The target is a bacterial DUF2442 domain-containing protein.

Target sequence: MVEVNKAKYLGDYVINLSFNNGRSGNVNLEESLFNDKRAAFAVLRDKSEFSKFKVEHSTLVWGDEFELAAEYLFFLAFKDDPELQDQFKAWGYVA

Starting nanobody, numbered sequentially along the chain: EVQLVESGGGLVQAGGSLRLSCVASGITLSLSAMAWYRQPPGNERDWVATIVGPIIEYADSVKGRFTVSRDNAKNTLYLQMNSLEPEDTATYYCWDKLSDIWGQGTLVTVSS

Predicted starting complex, target first:
């Protein structure tokens, strides 16, 4: 089970994440935020609102209820890692 | 526009199987929690299952008979229902937790 341990804002829509397996990596959420039409995503396109994330429930959370799947964040951070492609296929993030 | 559309419901004999689909538009359903609920005739909506990433939880009444899966490329959530019982008769809904949006539902009728 993937868990986010720490998060550090790097500016724009980029966050450095540390995971429970000892890996850390950068996640750029710009495409995620701008391709999704849900109203809560529109709020986070404002970078001052985006920067107000926190780590709760072992993932990134904004406000009380906006949380992302930790496995999605892990996929974004490491999508090009050849060691992880079988796992990403099993998760349905890669064909 | 944000939309969830369920399909695959119908009439089936007890012991049979059905596969429901929930197609999402305007959202990336793999980003956050999704769920299946059902509403038996004349009753409240009951929780069936929740999926977050690859992690799935089931109500006790459906464990071992129902399976949730997700096809991220098609932006579609599935509910495979096996060993159906008349008590499974309900309108089935998918729900997006993050937007609190429901689909219109798809009716499943299980005859004895």
């Amino acid at each position: 089970m993937v868990e986010v341990n720490k998060a550090k804002y790097l500016g724009d829509y980029v966050i450095n994440l540390s995971f429970n397996n000892g890996r850390s990596g950068n996640v750029n959420l710009e495409e995620s935020l701008f391709n999704d039409k849900r109203a809560a995503f529109a709020v986070l396109r404002d970078k001052s609102e985006f920067s107000k994330f926190k780590v709760e429930h072992s993932t990134l959370v904004w406000g009380d209820e906006f949380e992302l799947a930790a496995e999605y964040l892990f996929f974004l951070a490491f999508k090009d890692d050849p060691e992880l492609q079988d796992q990403f296929k099993a998760w349905g993030y890669v064909a | 526009e944000v939309q969830l559309v369920e399909s695959g419901g119908g009439l089936v004999q007890a012991g049979g199987s059905l596969r429901l689909s929930c197609v999402a538009s305007g959202i990336t359903l793999s980003l956050s929690a999704m769920a299946w609920y059902r509403q038996p005739p004349g009753n409240e909506r009951d929780w069936v299952a929740t999926i977050v990433g690859p992690i799935i939880e089931y109500a006790d009444s459906v464990k071992g008979r129902f399976t949730v899966s997700r096809d991220n490329a098609k932006n579609t959530l599935y509910l495979q229902m096996n060993s159906l019982e008349p008590e499974d008769t309900a309108t089935y809904y998918c729900w997006d937790k993050l937007s609190d949006i429901w689909g219109q539902g798809t009716l499943v009728t299980v005859s004895s």

All structures and changes in binding described here were predicted by computation, not measured.

The first trial put asparagine in place of Val52 in the binder's CDR2, and the swap was predicted to improve binding. Valine had rested against the target's Ala69, whereas asparagine only grazed it. A polar side chain may suit this spot better, but no new hydrogen bond to the target appeared, so the contacts did not explain the gain. The Asn52 variant became the best design so far.

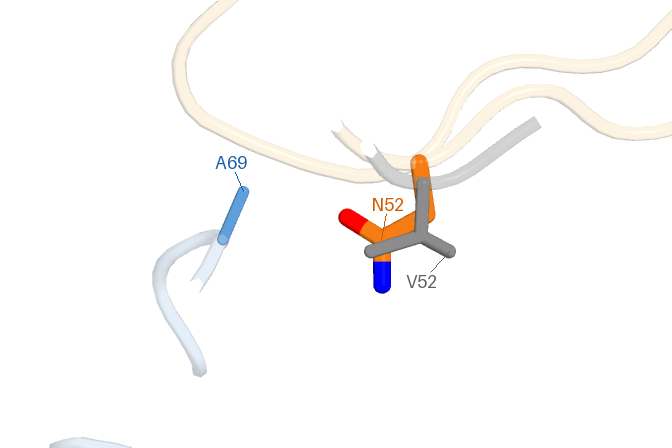
Asparagine in place of Val52 near the target's Ala69, with the old side chain gray, the new one orange and target residues blue. Dashes in these pictures mark polar contacts in a single prediction; a bond that most other predictions lack is treated as absent in the text.

The second trial, asparagine in place of Asp96 in CDR3, gave a far poorer predicted binder. Aspartate had formed a salt bridge with the target's Arg38, and after the swap the complex could not be modelled reliably. Asparagine is nearly the same size and shape as aspartate but is neutral, which suggested that the negative charge was what mattered. Asp96 was kept.

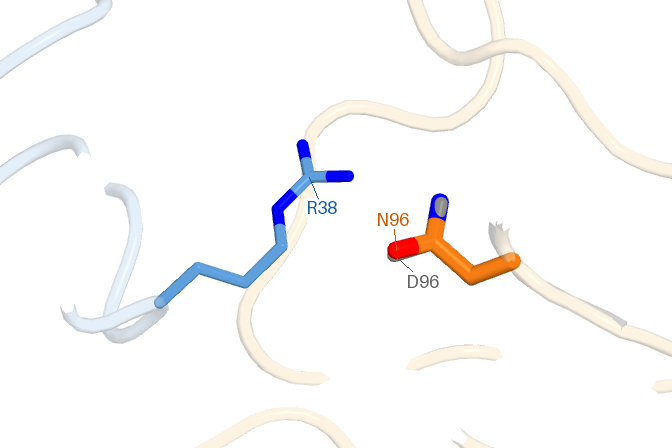
Asparagine in place of Asp96, laid onto the earlier design's pose beside the target's Arg38.

Isoleucine in place of Pro54, in CDR2, was predicted to be harmless but no real help. Like proline, it lay against the target's Glu71 and Trp91, and elsewhere the binder's Leu98 picked up a contact with the target's Arg38. One nonpolar side chain could apparently stand in for another here. With nothing gained overall, the swap was not carried forward.

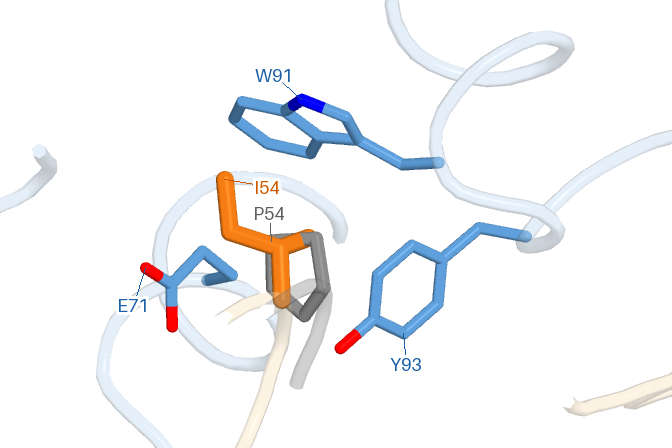
Isoleucine in place of Pro54, with the target's Glu71, Trp91 and Tyr93.

The next trial put tyrosine in place of Asp96, which was predicted to impair binding severely. The salt bridge to the target's Arg38 gave way to a complex too uncertain to interpret. An aromatic ring can stack against arginine, but it evidently did not substitute for a carboxylate here, and the swap was dropped.

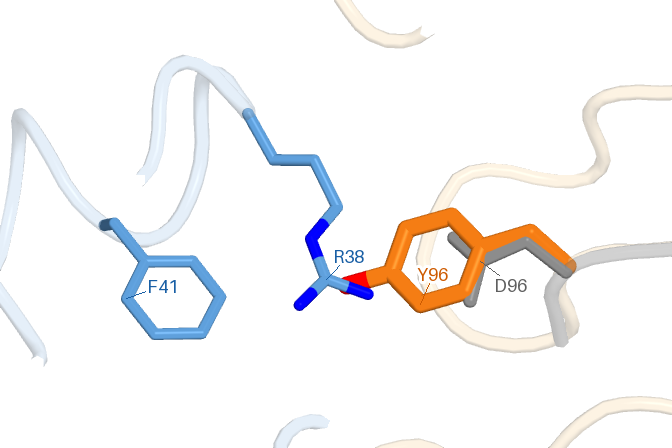
Tyrosine in place of Asp96, overlaid on the earlier pose with the target's Arg38 and Phe41.

With proline in place of Gly26 in CDR1, the nanobody was a poorer predicted binder. The backbone hydrogen bond to the target's Lys37 survived, and proline also leaned on that lysine. The binder's Ile27 and Leu98 gained contacts with the target's Asp36 and Arg38, respectively, while the binder's Val2 lost touch with Lys37. Glycine allows backbone angles that proline's ring forbids, so strain in the loop may have outweighed the added contacts. Gly26 stayed.

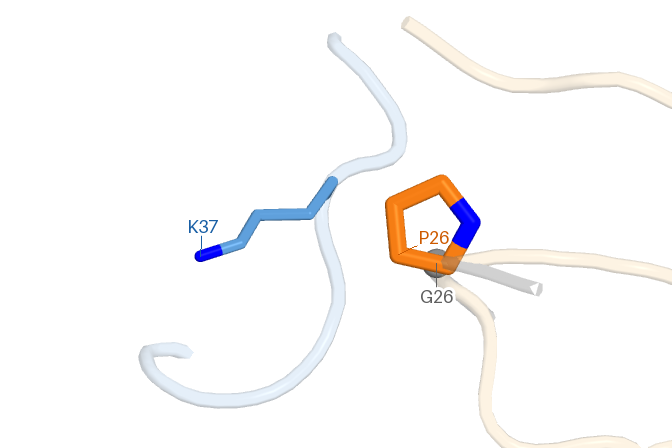
Proline in place of Gly26, next to the target's Lys37.

Threonine in place of Pro54 was predicted to be harmful. It kept proline's contacts with the target's Glu71 and Trp91 and added hydrogen bonds to Glu71, including one from its backbone, while the binder's Leu31 reached the target's Leu68. New hydrogen bonds need not be a net gain, because polar groups must give up their bonds to water to make them. Since isoleucine had been tolerated, the surface by Trp91 may prefer a nonpolar partner. The swap was set aside.

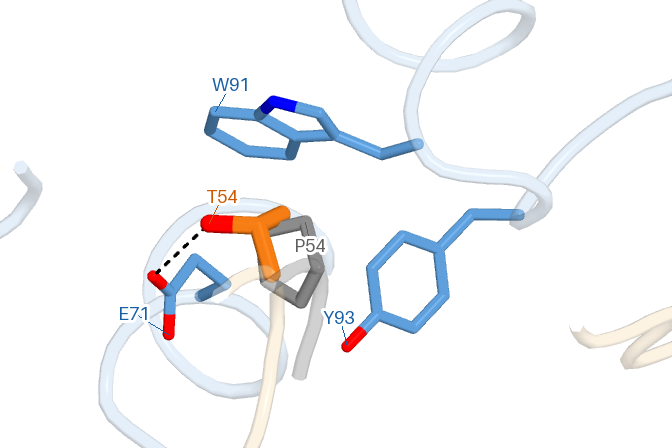
Threonine in place of Pro54, with the target's Glu71, Trp91 and Tyr93.

Asparagine in place of Ile27, in CDR1, was predicted to impair binding greatly. Isoleucine had lain against the target's Arg38, and the variant had no dependable binding arrangement. A hydrophobic side chain here may both cover part of the arginine and hold CDR1 in shape, jobs that a small polar amide would do poorly. Ile27 was retained.

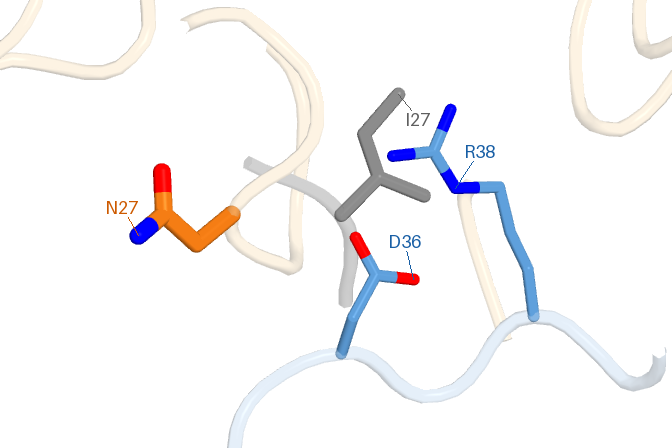
Asparagine in place of Ile27, placed on the earlier pose near the target's Asp36 and Arg38.

The eighth trial, arginine in place of Pro54, produced a poorer predicted binder. Arginine still touched the target's Glu71 and Trp91 and made a backbone hydrogen bond to Glu71, but the opposite charges formed no salt bridge. The binder's framework residue Asn72 also gained a backbone hydrogen bond to the target's Gly92 and contacts with Gly92 and Tyr93. As with threonine, a polar side chain fared worse than a nonpolar one despite extra contacts, and proline remained.

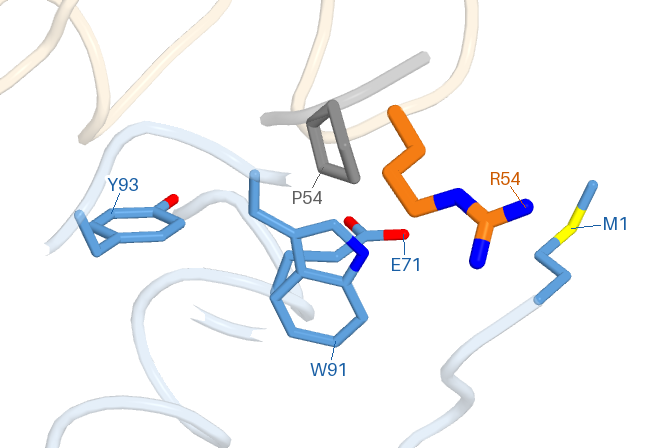
Arginine in place of Pro54, among the target's Met1, Glu71, Trp91 and Tyr93.

Glycine in place of Asp96 was predicted to be very harmful. It removed the side chain that had paired with the target's Arg38, and the modelling gave no trustworthy complex. A similar-sized, a larger and a smaller residue had now all fared badly here, so their shared lack of negative charge was the likeliest cause. The best design so far kept its aspartate.

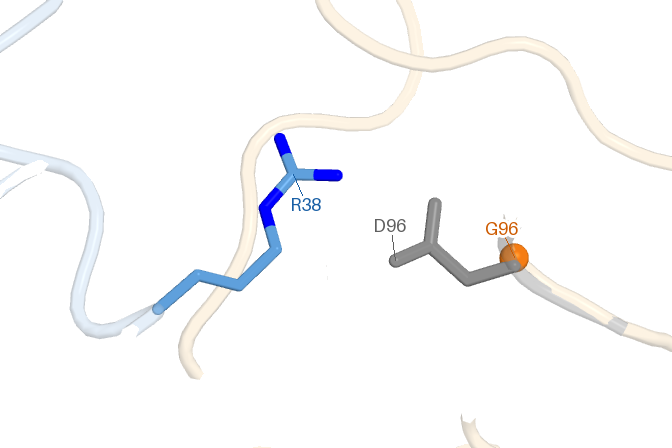
Glycine in place of Asp96, superimposed on the earlier pose with the target's Arg38.

Putting isoleucine in place of Gly53, in CDR2, made for a much poorer predicted binder. Glycine had only brushed the target's Ala69 and Tyr93, yet the variant could not be placed on the target with any certainty. A residue with little contact can still matter: there may have been no room for a branched side chain, or the turn may have needed glycine's flexibility. The swap was discarded.

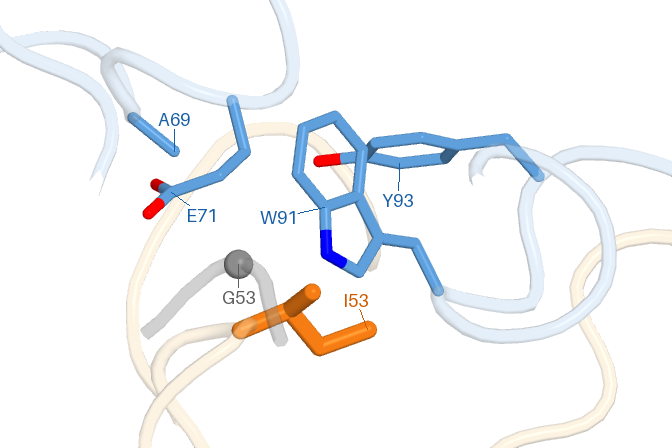
Isoleucine in place of Gly53, with the target's Ala69, Glu71, Trp91 and Tyr93.

Arginine in place of Leu31, in CDR1, was predicted to be helpful. Leucine had nestled against the target's Phe41 and Tyr72 and made a backbone hydrogen bond with Ala69. Arginine preserved all of this and added a salt bridge with the target's Asp36, a hydrogen bond to Tyr72, and both contact and a hydrogen bond with the target's Ser32, the bond going to its backbone. The binder's Asn52 also settled against Ala69. Arginine's hydrocarbon stem probably did leucine's job beside the aromatic rings while its charged tip reached polar partners that leucine could not use. This variant, carrying Asn52 and Arg31, became the best design so far.

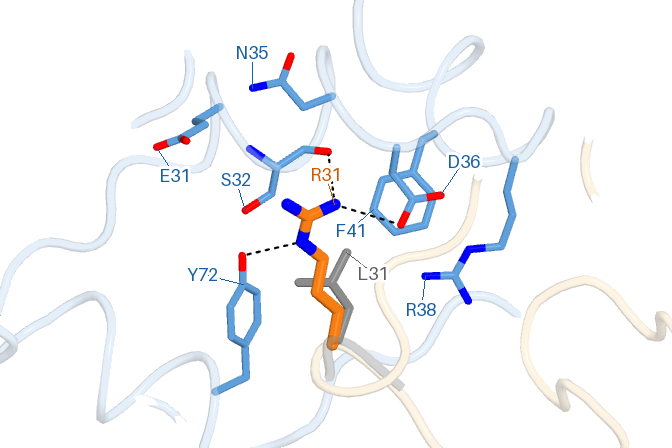
Arginine in place of Leu31, with target residues including Ser32, Asp36, Phe41 and Tyr72.

Isoleucine in place of Gly53 was then tried on this new background, where it was predicted to impair binding sharply. Glycine had been in faint contact with the target's Ala69, Glu71 and Tyr93, and the variant again yielded no reliable complex. Arg31 had not relieved the apparent need for a small or flexible residue here, so Gly53 stayed.

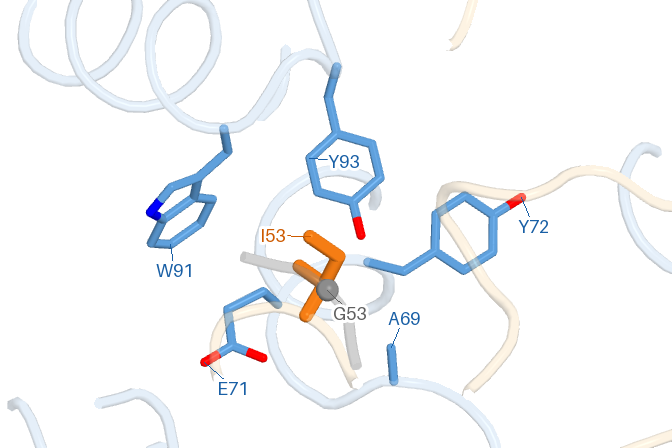
Isoleucine in place of Gly53, laid onto the earlier pose with the target's Ala69, Glu71, Tyr72, Trp91 and Tyr93.

Phenylalanine in place of Ser30, in CDR1, gave a far poorer predicted binder. Serine had touched the target's Tyr93 and made a backbone hydrogen bond to it. Phenylalanine kept both interactions and also met the target's Tyr72, so the contacts alone did not account for the loss. The ring may have crowded a spot better suited to a small residue. It was not adopted.

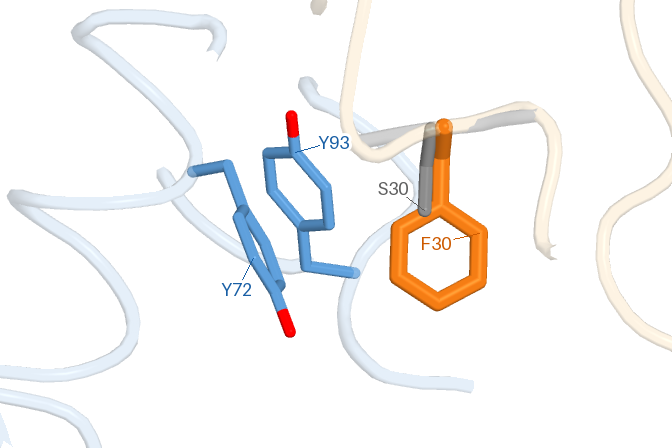
Phenylalanine in place of Ser30, beside the target's Tyr72 and Tyr93.

The following trial put arginine in place of the binder's Ser32, also in CDR1, and this was predicted to be highly harmful. Serine had formed a hydrogen bond with the target's Arg38, whereas the variant's position on the target was unresolved. The swap probably brought a long, positive side chain too close to another one, trading a hydrogen bond for crowding and repulsion. Serine was kept.

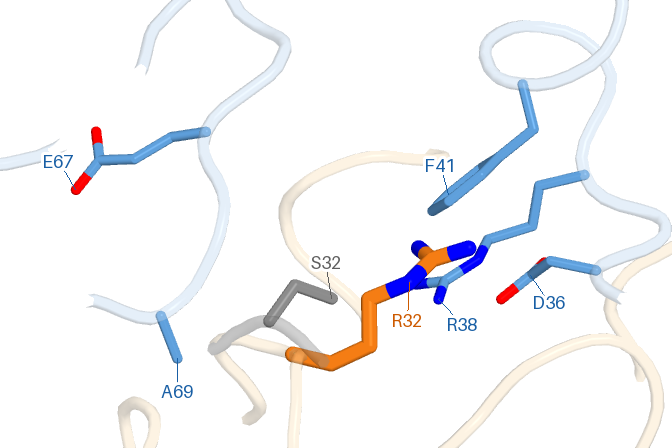
Arginine in place of the binder's Ser32, overlaid on the earlier pose with the target's Asp36, Arg38, Phe41, Glu67 and Ala69.

With tryptophan in place of Gly26, the design was a much poorer predicted binder. Glycine had made a backbone hydrogen bond with the target's Lys37, but no credible complex emerged with tryptophan. Together with the proline result, this suggested that the loop relied on glycine's small size or conformational freedom, and the swap was rejected.

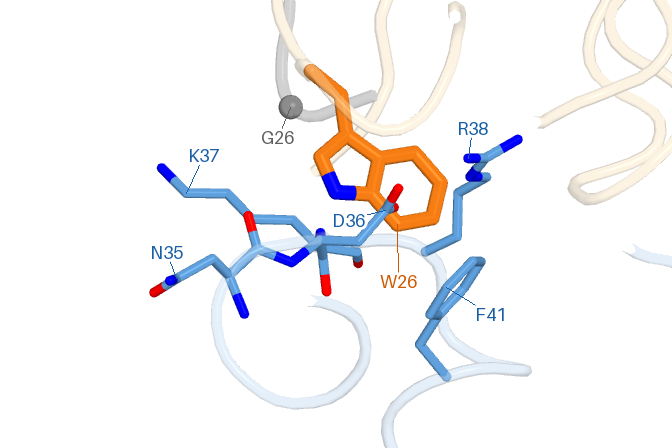
Tryptophan in place of Gly26, placed on the earlier pose with the target's Asn35, Asp36, Lys37, Arg38 and Phe41.

Tryptophan in place of Thr28, in CDR1, was predicted to impair binding heavily. Threonine had made backbone hydrogen bonds to the target's Asp36 and Arg38. The variant was modelled in a different pose, with tryptophan lying against the target's Trp91 and Gly92 instead. The large ring probably did not fit the original arrangement, so its new contacts reflected a displaced binder. Thr28 remained.

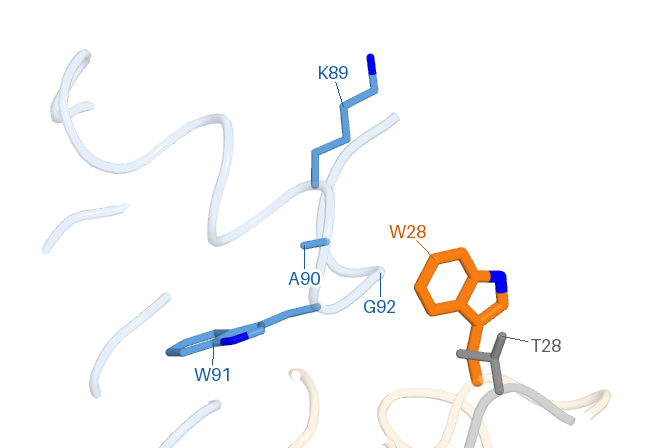
Tryptophan in place of Thr28, with the old binder laid onto the new pose near the target's Lys89, Ala90, Trp91 and Gly92.

Isoleucine in place of Met34, in CDR1, gave a better predicted binder. Neither residue made consistent contact with the target, so the contacts offered no explanation. This position usually points into a nanobody's core, where a stiffer, branched side chain might steady the loop that does the binding. The swap was carried forward.

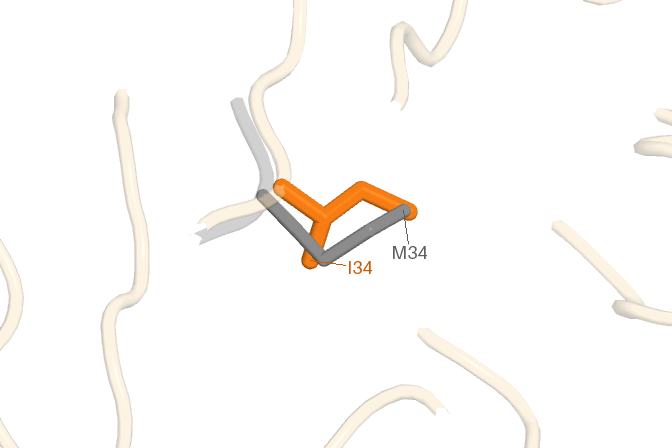
Isoleucine in place of Met34, with no target residue close enough to be drawn.

The best design overall therefore combined arginine in place of Leu31, isoleucine in place of Met34 and asparagine in place of Val52. It was a far better predicted binder than the starting nanobody, and its interface was modelled with confidence.

Final sequence: EVQLVESGGGLVQAGGSLRLSCVASGITLSRSAIAWYRQPPGNERDWVATINGPIIEYADSVKGRFTVSRDNAKNTLYLQMNSLEPEDTATYYCWDKLSDIWGQGTLVTVSS

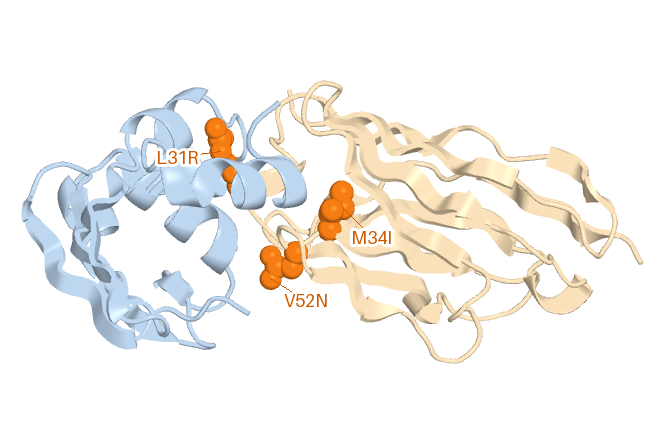
The whole final complex, with the target pale blue, the binder pale orange and the side chains that differ from the start as orange spheres.

The predictions favor a binder built around the target's loop from Asp36 to Arg38. For Arg38, they favor a negative charge at binder position 96, a small hydrogen-bonding side chain at 32 and a hydrophobic one at 27, with the binder's Val2 and Ser99 also in contact. Gly26 and Thr28 hold the same loop through backbone hydrogen bonds. At binder position 31 they favor arginine, which can lie against the target's Phe41 and Tyr72 while pairing with Asp36, and the binder's Leu98 covers the target's Phe41 and Phe66.

Across the rest of the site, the predictions favor a nonpolar residue at binder position 54 against the target's Glu71 and Trp91, and a small one at 30 beside the target's Tyr93. They also favor asparagine at 52 and isoleucine at 34, for less clear reasons. They argue against neutralizing Asp96, making position 27 or 54 polar, replacing Gly26 or Gly53, putting large rings at 28 or 30, and placing a bulky positive side chain at 32. Added contacts were often not enough: the one swap that made new polar bonds from its side chain and improved predicted binding also kept the interactions its position already had.